# Design review of a minibinder against Helicobacter pylori Rho

The starting design was an 87-residue helical minibinder set against the RNA-binding domain of transcription termination factor Rho from Helicobacter pylori. Every structure here, and every gain, loss or tie, was computed rather than measured.

Target sequence: YILFTGILEIMPDGYGFLRGFDGSFSDGHNDTYVSPSQIRRFALRNGDIVTGQVRSPKDQEKYYALLKIEAINYLP

Starting design: MKEFDRLIRKGKRRFKGNAVFQALAAVIVVRKFAARSDDPADKRVMRQALRAAIEFVRNSPARSPSDTPRIRRLAIERNQAAIRALQ

Computed backbone of the complex, before any changes:
Amino acid sequence: YILFTGILEIMPDGYGFLRGFDGSFSDGHNDTYVSPSQIRRFALRNGDIVTGQVRSPKDQEKYYALLKIEAINYLP
Amino acid sequence: MKEFDRLIRKGKRRFKGNAVFQALAAVIVVRKFAARSDDPADKRVMRQALRAAIEFVRNSPARSPSDTPRIRRLAIERNQAAIRALQ
Repeated sequence: YILFTGILEIMPDGYGFLRGFDGSFSDGHNDTYVSPSQIRRFALRNGDIVTGQVRSPKDQEKYYALLKIEAINYLP
Repeated sequence: MKEFDRLIRKGKRRFKGNAVFQALAAVIVVRKFAARSDDPADKRVMRQALRAAIEFVRNSPARSPSDTPRIRRLAIERNQAAIRALQ
């Protein structure tokens, strides 16, 4: 897995993305999908800084997937 | 500190039009670099970046319904806390 820190943007439909901006990308594949159930379970809010374990997209997926949250706003 | 400046600029480009997310990105960058340096000159540069982000939030109009007073206060508070941690 990859350890990643991004900023949560919650979309109108209730799902979200961890928005990254690290300097290694030319293709824009550093956003991470965050499910509505993850947002509810961990009480995530728009603008939270989330650190977690992610995996790269599989063949049919557009986005990284969040596997495990390790910290929210630098609190474990 | 060249990499610090590069990442700050990248956060500004990535989140162009979103002062709140630019300020949160600045916190992420400072957290990466503060762990690596005790140099007072570096700390001064990092504090300047955080203060500039705070001022940008305060002076930028709300661009979307999700840009609420609460999220703006959160972004300012996070940047202020990062400044205090740099001492």

Binder helix 2 lay across the target's strands, where its F21, L24, V27 and I28 together covered target T5, I7, E9, G47 and I49. The target's own F21, in a loop, met binder K10, R14 and F15 from helix 1 and A25, I28 and V29 from helix 2. Binder R14 also formed a salt bridge with target D31. On helix 4, binder I71 rested against target N46 and G47, binder R78 met target N73, and binder R70 lay near target R45.

1. The L7H/F15M/A25G change was predicted to hurt binding severely. Binder M15 kept target R19 and F21 but lost the phenylalanine's contact with target I7, while binder G25 only grazed the target F21 ring that alanine had rested on. Binder position 7 stayed peripheral. Thinner hydrophobic packing was a plausible cause, though no mutation was isolated.

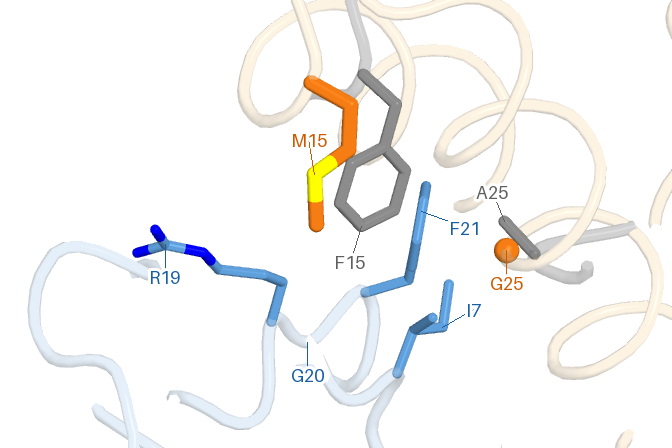
F15M and A25G beside target I7, R19, G20 and F21, with old side chains gray, new ones orange and target residues blue. In every panel, a dashed line is a polar contact in that particular model; the text counts only contacts that most of the models share.

2. In the K10W variant, the modelled interaction with the target was weakened. The helix 1 lysine had touched target F21 and D22 and hydrogen-bonded to the D22 backbone. Tryptophan spread over target G20, F21, G23 and F25, which apparently did not make up for the lost polar contact.

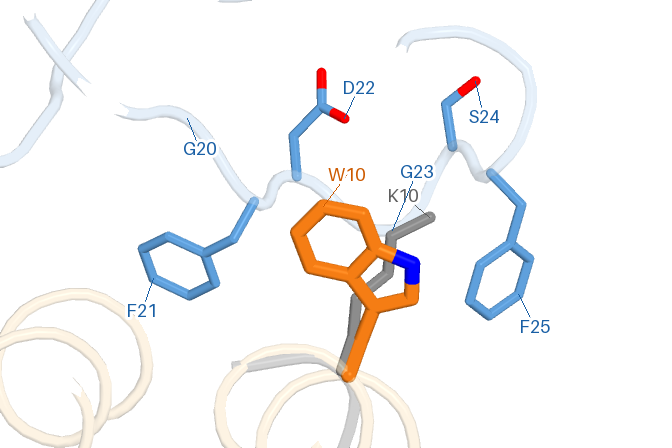
K10W beside the target stretch from G20 to F25.

3. The K10Y variant's predicted engagement with the target faded sharply. The binder adopted a different pose, with Y10 against target Y74 instead of F21 and D22. Neither aromatic residue tried here matched the flexible, charged lysine.

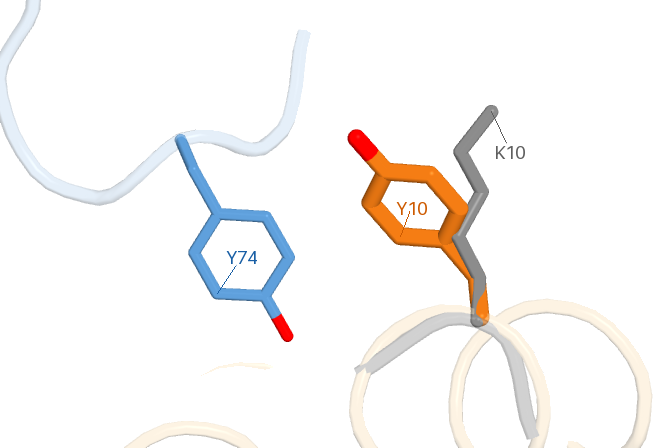
K10Y near target Y74, with the old binder laid onto the new pose.

4. Modelling suggested that, upon L7D/F15N/I28M, the binder lost much of its affinity. It could not be placed reliably, so its new contacts were unknown. Binder F15 and I28 had both covered target I7 and F21, and a small polar asparagine probably suited that greasy surface poorly, though the other mutations may have contributed.

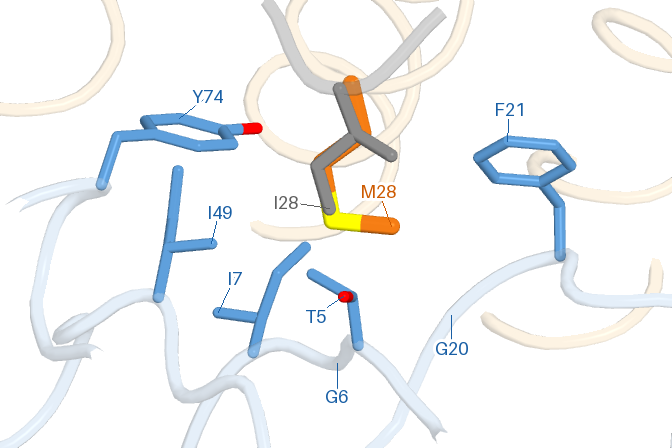
I28M among target T5, I7, F21, I49 and Y74.

5. The I28Q/V29Q/R31W change hurt predicted binding badly. Binder I28 and V29 had both touched target F21, and binder R31 had leaned on target Y74, but the variant gave no trustworthy pose. Burying glutamine amides without hydrogen-bond partners is costly, which may have been part of the trouble.

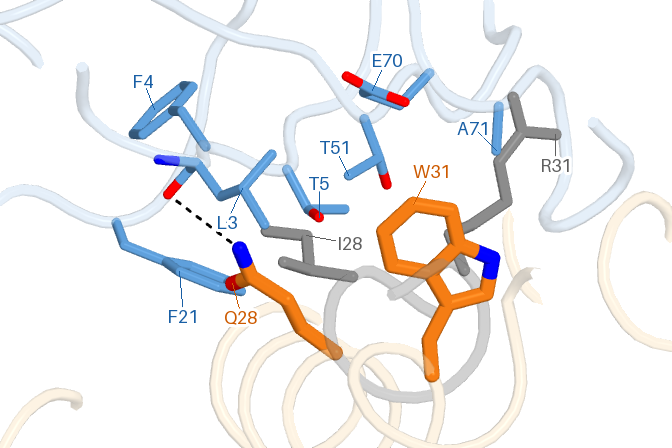
I28Q and R31W near target F4, T5, F21 and T51, with the old binder laid onto the new pose.

6. In the L24T/A25I/R31F variant, the computed interaction was greatly weakened. Its placement was too uncertain to read contacts from. Threonine may have covered target I7, G47 and I49 less well than binder L24 had, and isoleucine may have crowded target F21 where binder A25 had fitted.

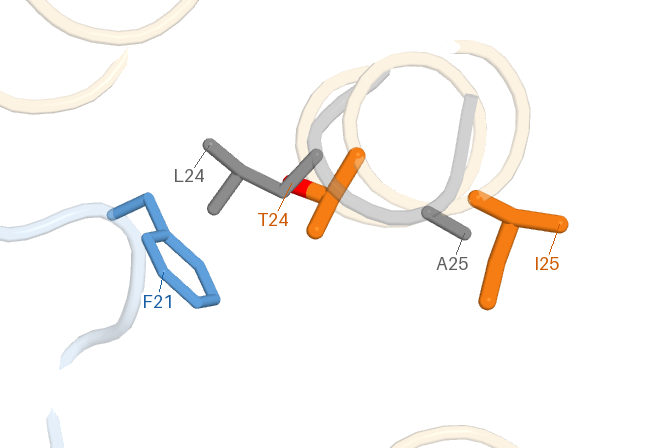
L24T and A25I near target F21, with the old binder superposed on the new pose.

7. The G11Y/R14K/A25I variant's expected engagement fell steeply. No dependable binding mode emerged. Binder R14 had linked target D31 and the G20 backbone, an arrangement lysine may struggle to reproduce, while binder positions 11 and 25 both gained bulk beside target F21. These possible causes could not be separated.

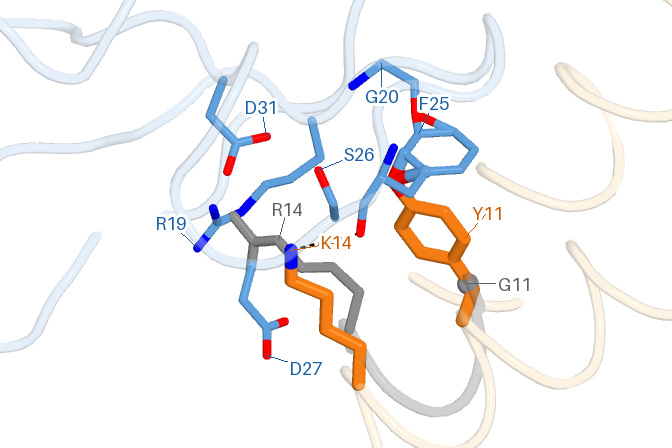
R14K and G11Y near target R19, G20, F25 and D31, with the old binder laid onto the new pose.

8. Modelling suggested that, upon V27W/I28Y/R31V, the binder lost affinity. Binder W27 kept target I49 and reached Y74, which binder V31 still touched. Binder Y28 gained hydrogen bonds to target D22 and Y74 but gave up target I7, and binder L24 slipped off target I49. The added polar contacts may not have repaid the disturbed hydrophobic fit. The starting design remained the running best.

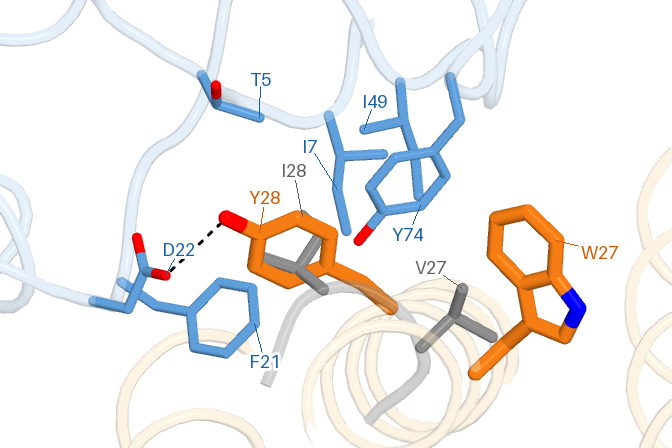
I28Y and V27W among target T5, I7, F21, D22, I49 and Y74.

9. The F21M change was predicted to help binding slightly, and this variant became the running best. On binder helix 2, methionine kept target I7 and exchanged target E9 for R19. Elsewhere, binder K32 and R78 formed salt bridges with target D22 and D48, respectively, although binder L24 lost target I49. The small gain may have reflected this resettling as much as the methionine itself.

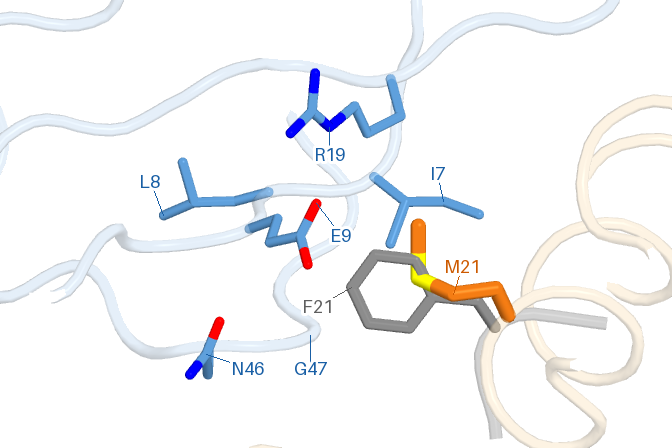
Binder F21M beside target I7, E9, R19 and G47.

10. In the A85E variant, the modelled interaction was roughly preserved. Neither alanine nor glutamate at this helix 4 position made lasting contact with the target, consistent with a neutral result despite some contact shifts elsewhere. The mutation was not carried forward.

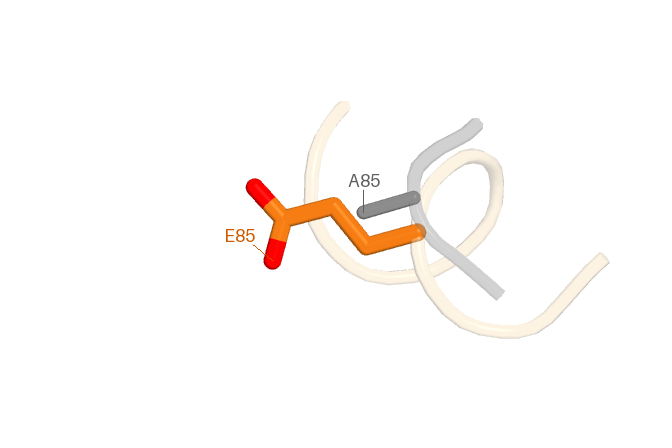
A85E, with no target residue close enough to be drawn.

11. The M21F/A85Q variant's predicted engagement faded sharply. Binder F21 touched target I7, E9 and G47 in place of methionine's I7 and R19, while binder Q85 stayed off the interface. The salt bridge from binder K32 to target D22 disappeared, as did the hydrogen bond from binder R78 to target G47. The contacts did not explain so large a fall, given the slight effect in step 9.

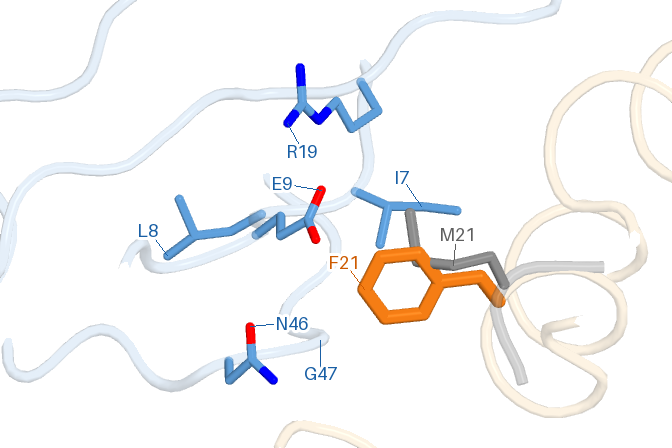
Binder M21F beside target I7, E9, R19 and G47.

12. Modelling suggested that, upon M21W/L74T, the binder gained affinity, and both mutations entered the running best. Binder W21 left target R19 and lay along strand residues I7, L8 and E9. Binder T74 lost leucine's faint contact with target N46 and G47, while binder I71 settled against G47. The broader ring, the smaller helix 4 residue, or both could have helped.

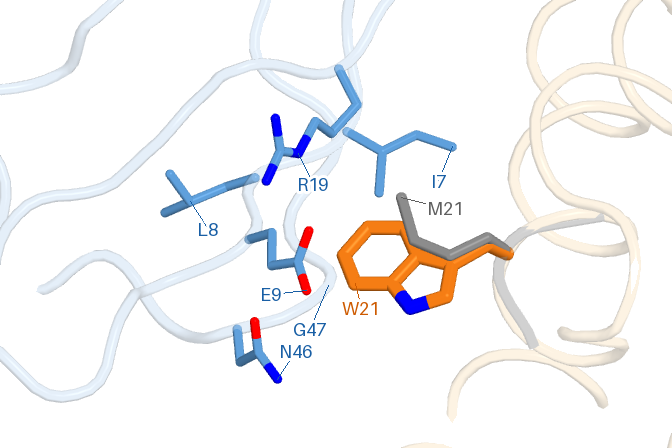
Binder M21W beside target I7, L8, E9 and R19.

13. The G11K/W21Y/K32H change was predicted to hurt binding. Binder K11 leaned on target F21, which glycine had only brushed, and binder Y21 kept target I7 and E9 while hydrogen-bonding to the L8 backbone. Binder H32 touched target F25, but lysine's salt bridge to target D22 was gone, and that aspartate now paired with binder R6 and lay near the like-charged binder E3. This rearrangement, or binder I71 leaving target G47, may have outweighed the additions.

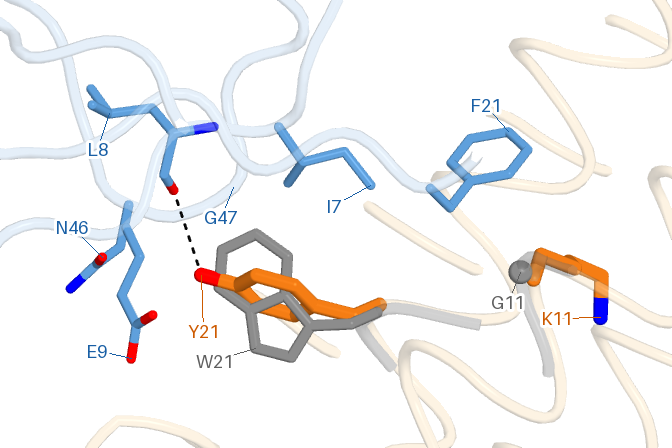
Binder W21Y and G11K near target I7, L8, E9 and F21.

14. In the W21M/R31N variant, the computed interaction was about the same, and neither mutation was kept. Binder M21 traded target L8 and E9 for R19, and binder N31 touched target Y74 as arginine had. Binder R78 lost its links to target G47 and D48, hinting that neither these nor the tryptophan were essential.

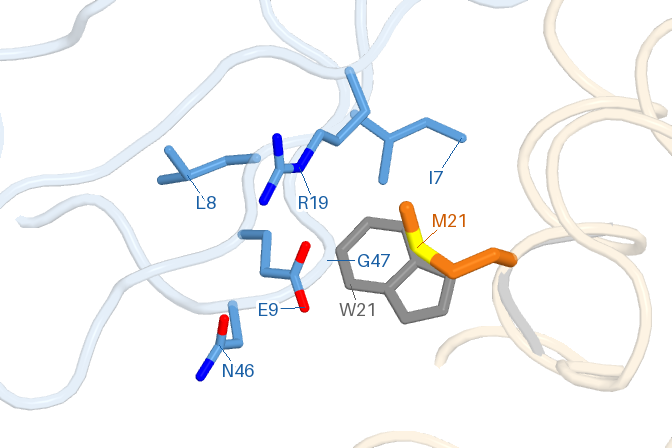
Binder W21M beside target I7, L8, E9 and R19.

15. The W21F/R70Q/R78Q variant's predicted engagement intensified, making it the running best. Binder F21 kept target I7 and E9 but released L8. Binder R70 had hydrogen-bonded to the target N46 backbone while sitting against the like-charged R45, which neutral Q70 only skimmed. Binder Q78 stayed against target N73 without arginine's hydrogen bonds or salt bridge to target D48. Binder L24 regained target I49, and binder V27 reached target Y74. Reduced repulsion and closer helix 2 packing were plausible reasons, though no mutation could be credited alone.

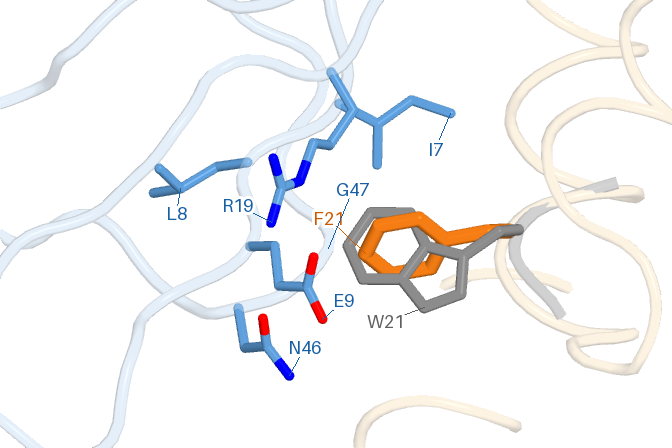
Binder W21F beside target I7, L8, E9 and G47.

The step 15 variant was the best overall, with a confidently modelled interface and far better predicted binding than the start. Since binder position 21 had returned to phenylalanine, its net mutations were R70Q/L74T/R78Q, all on helix 4.

Final design: MKEFDRLIRKGKRRFKGNAVFQALAAVIVVRKFAARSDDPADKRVMRQALRAAIEFVRNSPARSPSDTPQIRRTAIEQNQAAIRALQ

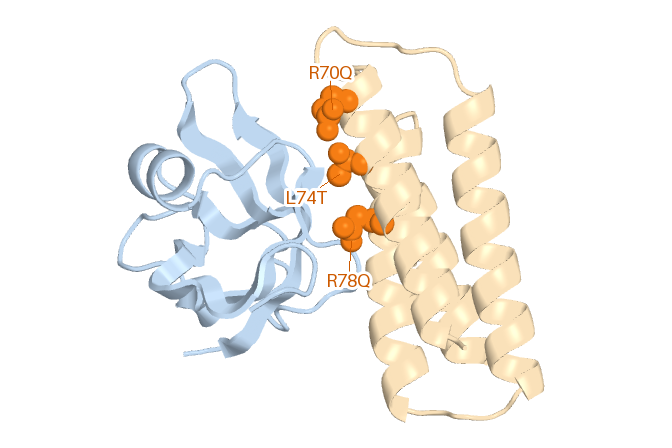
The final complex, with the target pale blue, the binder pale orange and side chains that differ from the start as orange spheres.

The predictions favored a hydrophobic face over target I7, F21 and I49, built from an aromatic binder F15, a small A25 and aliphatic L24, V27, I28 and V29. Around it, binder R14 paired with target D31 and binder I71 covered target N46 and G47. Binder position 21 accepted phenylalanine, methionine or tryptophan against target I7, with no consistent winner across backgrounds. On helix 4, the predictions favored neutral polar residues at 70, 74 and 78 as a set, plausibly in part because this kept positive charge away from target R45. They disfavored tryptophan or tyrosine at binder position 10, along with combinations that made the hydrophobic face more polar, hollowed it out or crowded it with larger side chains.